# Designing a minibinder for the thioesterase YigI

The target was YigI, a bacterial thioesterase that acts on medium- and long-chain acyl-CoA.

Target sequence: MSEQADALLAHGREVLASQPFSVLVGTELAALSPGRAELRLAIRPDLQQQYGFLHGGVVSYMADNALTYAGGAAMAAPVVTSEYKINYLRPAIGEMLIARAECLSRGRQQAVVRCDVFVLKDGEEKLCAVAQGTIARMGEGS

Starting 76-residue minibinder: QKLSKKERKKMAKEMLAAMRELIKAIKKTKDPEVKKKLLKELVALMFIFGALFLNEDDDDELFDEFDEIFEEVFNQ

The site combined the target's N-terminal helix (E3 to H11), the loop residue P34, a helix end and loop (A74 to P78), and the arginines R106, R108 and R137. The binder met it mainly through helices 2 and 3. All structures and outcomes were computed, and none was measured in an experiment. Each design applied its changes to the running best and was compared with it.

## Design 1

K35E/E56D/D64E/D67E scored about level with the starting design, which remained the running best. Binder position 35 lost its salt bridge to target E3, and position 64 lost its bridge to R108, while E67 preserved the one to R106. Position 56 had no lasting contact either way. The lost charge pairs appeared dispensable in this combination.

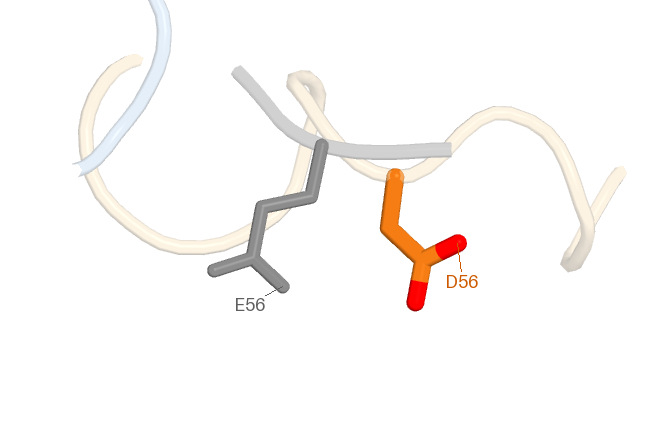
E56D, with no target residue near enough to draw; close-ups show old side chains in gray, new ones in orange and target residues in blue. Throughout, dashed lines are the polar contacts of just the one model drawn; the description keeps to bonds found in a majority of the models.

## Design 2

A51G was predicted to boost binding and became the running best. The alanine had rested against target P78, whereas glycine only grazed P78 and R137 to E140. Nearby, binder L54 traded its packing against R137 for a backbone hydrogen bond to Q109, and binder N55 gained a hydrogen bond to R137, though V73 lost its bond to target Q4. Removing the methyl group probably let the end of helix 2 settle differently.

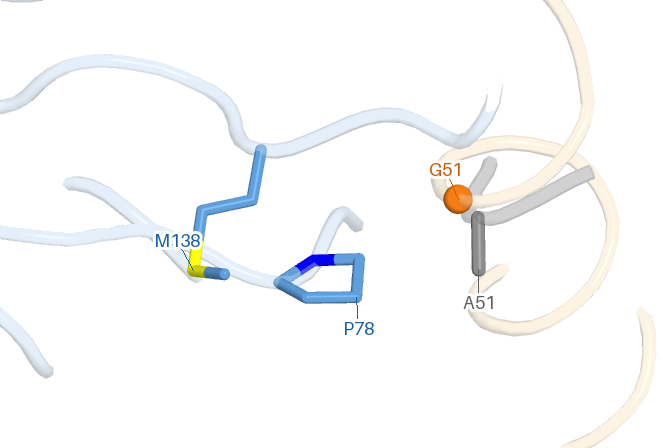
A51G beside target P78 and M138.

## Design 3

G50E/F63Y/F70L/V73A scored far below the running best and was dropped. The model could not place it reliably. Previously, binder G50 had hydrogen-bonded through its backbone to target R137, while F63 lay against R108, F70 against P34, A74 and A76, and V73 against Q4. Glutamate may have crowded the glycine's spot, but no change was isolated.

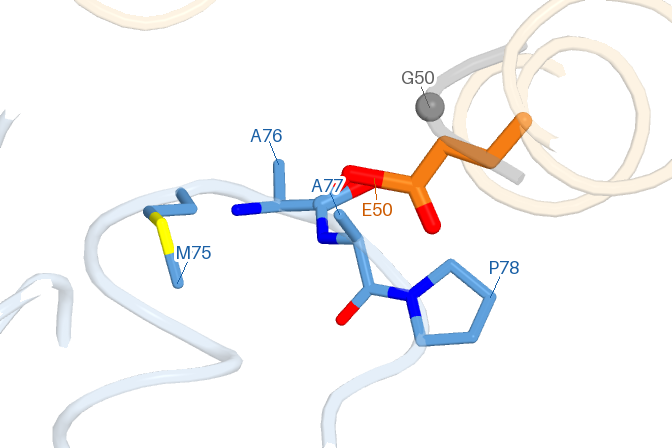
G50E with target M75, A76, A77 and P78.

## Design 4

G50S/D67E was more likely to bind, by the model, and both changes were carried forward. Where glycine had offered only backbone, binder S50 hydrogen-bonded to target R137 and the backbone of A76, and nestled against A77. Position 67 kept its salt bridge to R106, and binder N55 lost its bond to R137. The new contacts pointed to the small hydroxyl side chain as the likelier source of the gain.

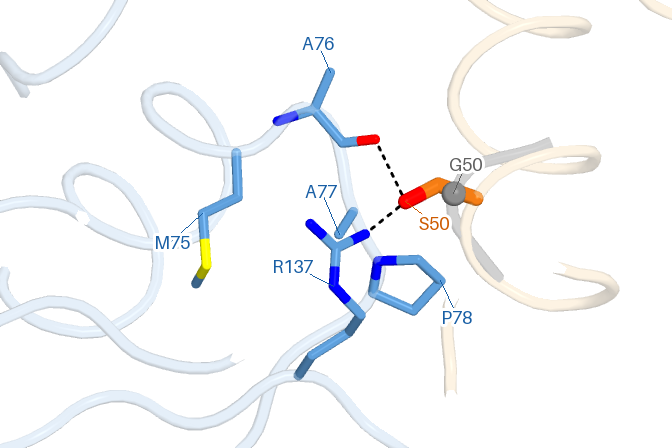
G50S among target M75 to P78 and R137.

## Design 5

S50W/D64E/V73Y was predicted to diminish binding sharply and was discarded. No dependable complex emerged. The changes replaced the hydrogen-bonding serine, an acid paired with target R108, and the valine beside target Q4. Tryptophan was plausibly too bulky for the serine's niche, although the other changes could have contributed.

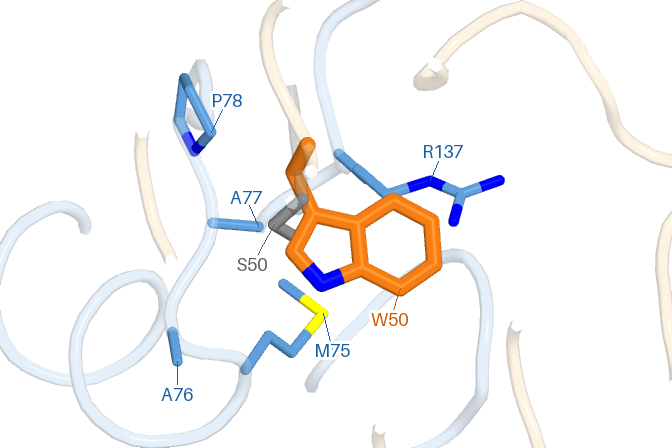
S50W against target M75 to P78 and R137.

## Design 6

S50A/E56D/D64E scored below the running best and was not kept. Binder A50 still touched target A77 but lacked the hydrogen bonds to A76 and R137. Neither D56 nor E64 held a stable contact. Those two changes had been tolerated within design 1, which suggested that the missing hydroxyl mattered most.

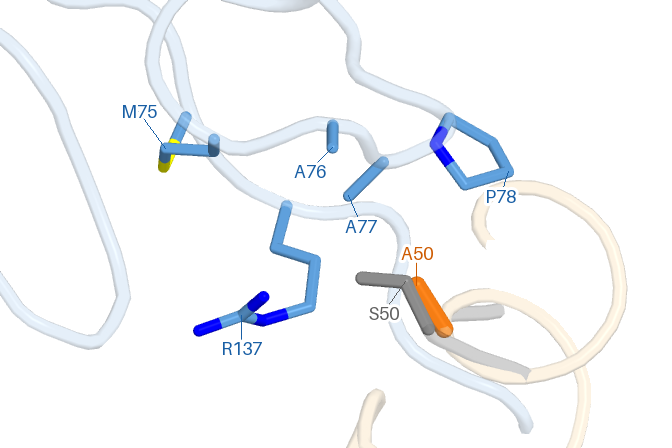
S50A near target M75 to P78 and R137.

## Design 7

By the model, K2H/F63H/F70D was far less likely to bind, and the running best stood. Its placement was uncertain. Binder K2 had been outside the interface, but F63 had leaned on target R108 and F70 had covered P34, A74 and A76. A charged aspartate would suit that nonpolar patch poorly, though its effect was not separated from the others.

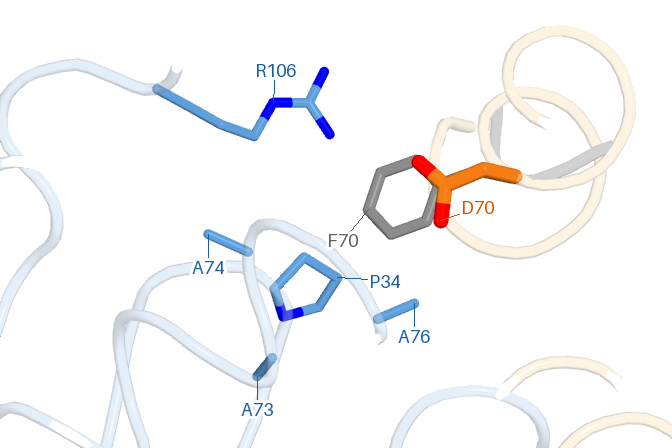
F70D, laid onto the earlier design's pose, with target P34, A73, A74, A76 and R106.

## Design 8

G51N/F66M/F74Y scored far below the running best and was set aside. Binder N51 pressed against target P78, as the original alanine had, and the bonds from binder S50 to R137 and L54 to Q109 disappeared. M66 only brushed target A76, where phenylalanine had packed, while Y74 retained Q4, L8 and P34. A side chain at 51 may again have propped helix 2 away.

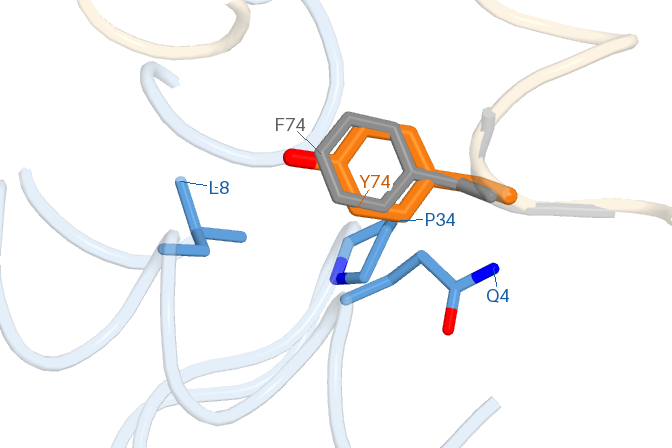
F74Y with target Q4, L8 and P34.

## Design 9

F47N/D60A/E67A brought a large drop in predicted binding and was rejected. The model found no convincing arrangement. Binder F47 had spanned target L8, H11, A76 and A77, while D60 and E67 had paired with R108 and R106. Removing a central ring and those acids together left the cost of each unknown.

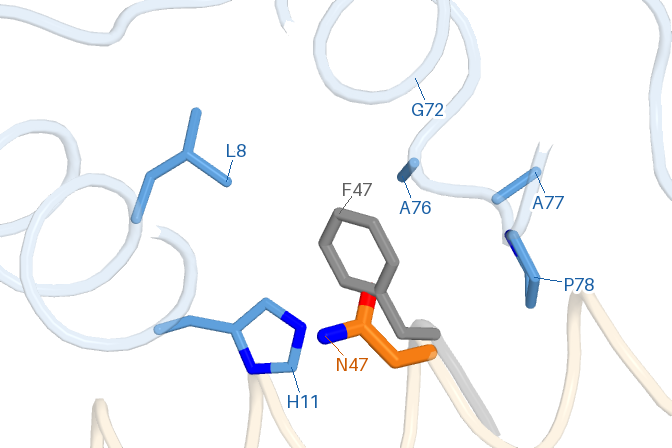
F47N, overlaid on the earlier design's pose, amid target L8, H11, G72 and A76 to P78.

## Design 10

K40L/A44P/N55A/D57S scored above the running best and replaced it. Binder L40 packed against target A7, which lysine had only skimmed, and position 44 stayed marginal beside H11. Binder position 55 shifted from target G139 and E140 to R137, and S57 bonded to Q109 through its backbone, replacing the aspartate's contacts there. New backbone hydrogen bonds also joined binder E56 to Q109 and G51 to E140, while V73 lost its packing against Q4. Better nonpolar packing and a reseated loop could both have helped.

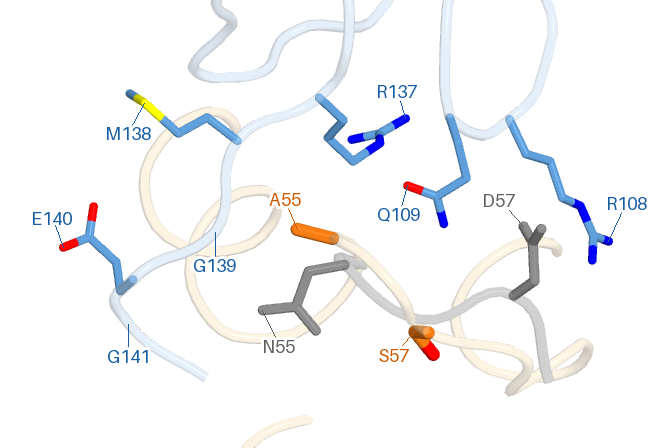
N55A and D57S with target R108, Q109 and R137 to G141.

## Design 11

S50V/E56V/E67V/F70Y was much less likely to bind, by the model, and was not adopted. It gave no trustworthy complex. Valine could supply neither the hydroxyl of binder S50 nor the charge that paired E67 with target R106. The changes also touched E56, bonded to target Q109, and added a hydroxyl to the ring over P34, A74 and A76. Any of these might have contributed.

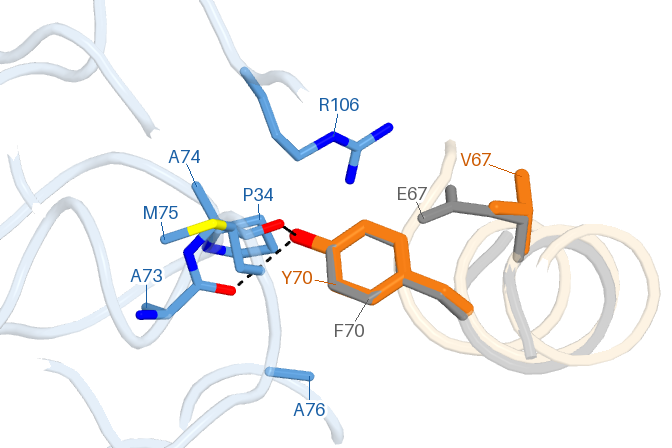
F70Y and E67V near target P34, A73 to A76 and R106.

## Design 12

With L52F/F74A the score fell far below the running best, which was retained. Binder F74 had covered target Q4, L8 and P34, but alanine scarcely reached Q4. F52 made weaker contact with target E140 than leucine had. Binder K35 lost its salt bridge to E3, L39 left Q4, and V73 exchanged its hydrogen bond to Q4 for packing. Losing the ring at 74 probably loosened this end of the interface.

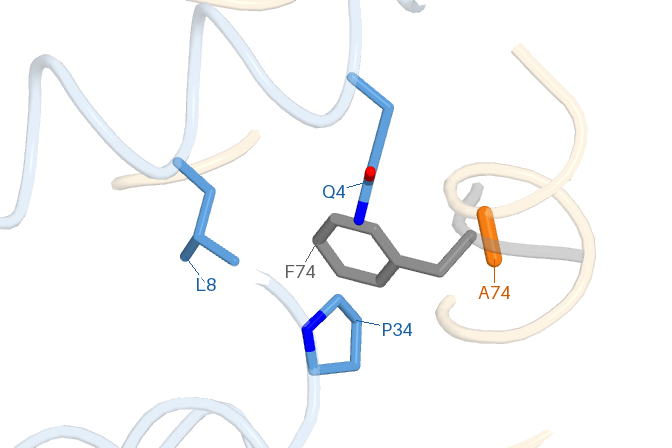
F74A facing target Q4, L8 and P34.

## Design 13

L39F/I48K/E56D was predicted to boost binding, and all three changes entered the running best. Binder F39 lay against target E3 and Q4 as leucine had, D56 kept the backbone bond to Q109, and position 48 stayed clear of the target. Binder K35 lost its salt bridge to E3. The larger ring may have covered more surface, but the contacts did not explain the gain.

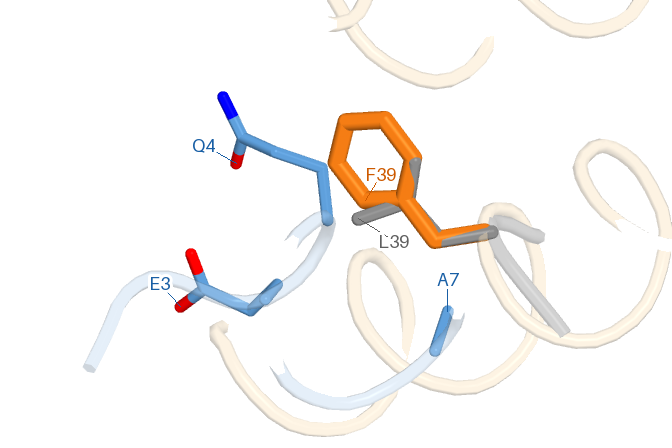
L39F alongside target E3, Q4 and A7.

## Design 14

F70V left predicted binding about the same, so phenylalanine stayed. Valine gave up the ring's contacts with target P34 and A74 and only grazed A76. The ring was therefore apparently dispensable here, which cautioned against blaming its loss alone for designs 3 and 7.

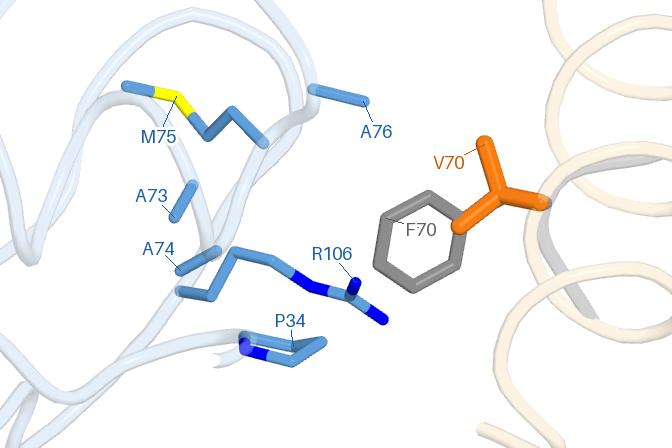
F70V over target P34, A73 to A76 and R106.

## Design 15

Q1N/L52K scored on a par with the running best and was not carried forward. Binder position 1 stayed off the interface, and lysine, like leucine, only brushed target E140. It formed no salt bridge despite the opposite charge.

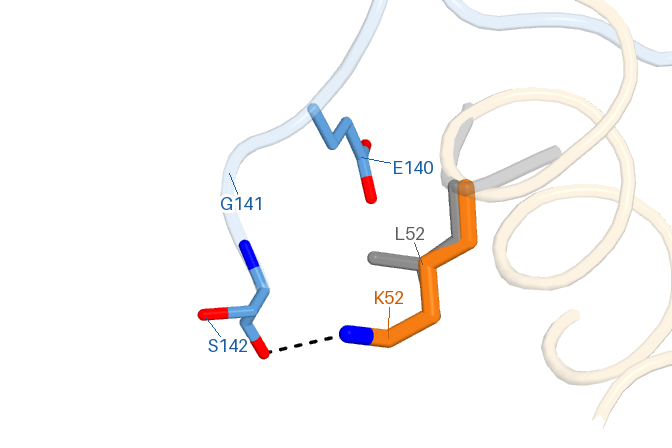
L52K near target E140, G141 and S142.

## Design 16

The model rated V43A/S50P/E67F/F74Y far less likely to bind, and it was dropped. No reliable placement was found. The changes shrank the valine facing target A7, L8 and H11, removed the hydroxyl at 50 and the acid paired with R106, and altered the ring beside P34. Proline might also have distorted helix 2, but the causes could not be separated.

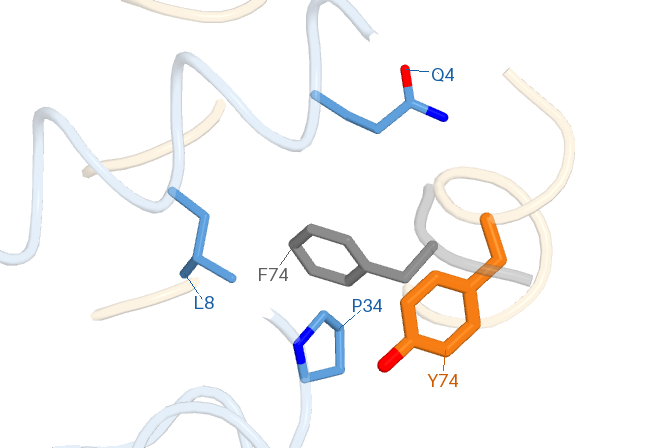
F74Y, superimposed on the earlier design's pose, with target Q4, L8 and P34.

## Design 17

F47N/F63Y was predicted to diminish binding and was not kept. Binder N47 still met target H11, A76 and A77 and added a hydrogen bond to the A77 backbone, but lost L8 and G72. Y63 stayed against target R108, while the links from binder S57 to Q109 and D64 to R108 vanished. The new hydrogen bond seemingly did not make up for the lost nonpolar packing, though F63Y may have shared the cost.

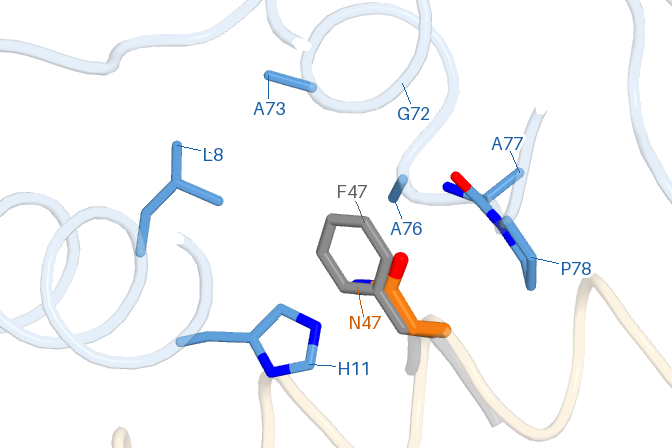
F47N among target L8, H11, G72, A73 and A76 to P78.

## Design 18

Q1N alone made no appreciable difference to the score, and the running best stood. Neither amide at the binder's N-terminus held on to the target.

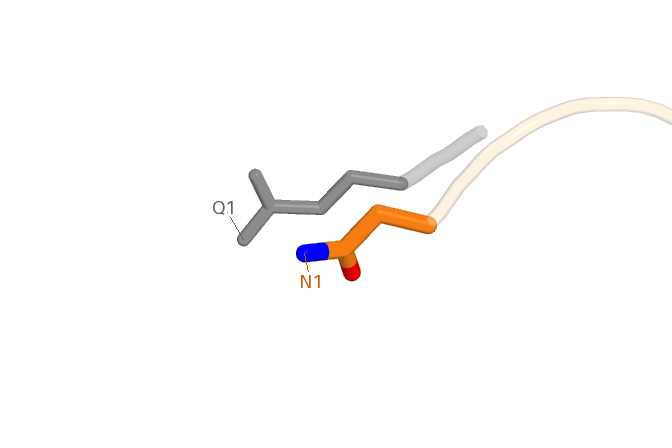
Q1N, with no target residue close enough to show.

## Design 19

V43I/D64N/E71D was about as likely to bind as the running best, by the model, and was not adopted. Binder I43 met target A7, L8 and H11 just as valine had. N64 gave up the salt bridge to R108, and position 71 remained out of contact. As in design 1, the bridge from 64 looked expendable.

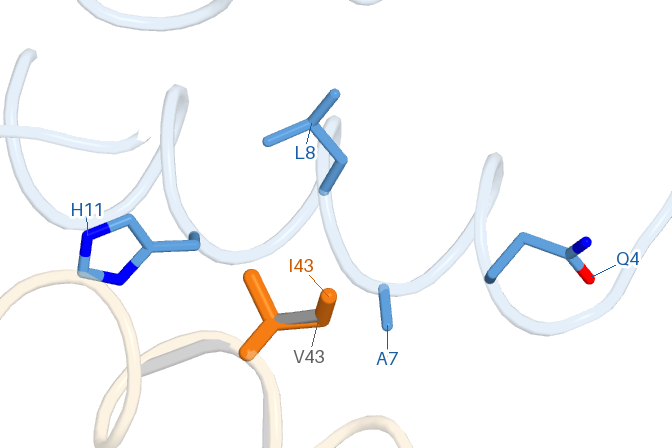
V43I beside target Q4, A7, L8 and H11.

## The overall best design

Design 13 was the overall best. It carried L39F/K40L/A44P/I48K/G50S/A51G/N55A/E56D/D57S/D67E, scored far above the start, and had a confidently predicted interface.

Final sequence: QKLSKKERKKMAKEMLAAMRELIKAIKKTKDPEVKKKLFLELVPLMFKFSGLFLADSDDDELFDEFEEIFEEVFNQ

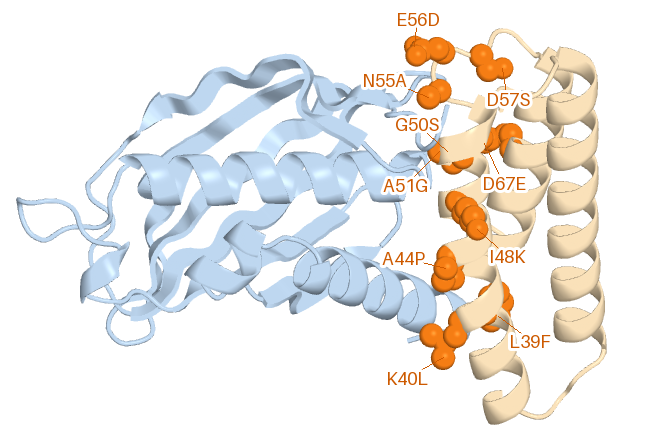
The final complex, with the target in pale blue, the binder in pale orange and side chains that differ from the start as orange spheres.

## What the target wants from a binder

The predictions favored nonpolar cover for the target's N-terminal helix and neighboring loops. Binder F47 bridged L8 and H11 to A76 and A77, and F74 covered Q4, L8 and P34. They were supported by F39, L40, F66 and a branched side chain at 43. Position 70 tolerated valine.

At the end of helix 2, the model preferred small residues: serine at 50, hydrogen-bonded to target A76 and R137, and glycine at 51. The following stretch, binder 54 to 57, held target Q109 through backbone hydrogen bonds. Binder acids at 60 and 67 paired with target R108 and R106, with F63 also against R108, although their individual worth was never isolated. Salt bridges from 35 and 64 appeared optional.

The predictions argued against bulky residues or loss of the hydroxyl at 50, a side chain at 51, and small or polar replacements for the rings at 47 and 74. Apart from glycine at 51, these preferences were inferred from designs that combined several changes.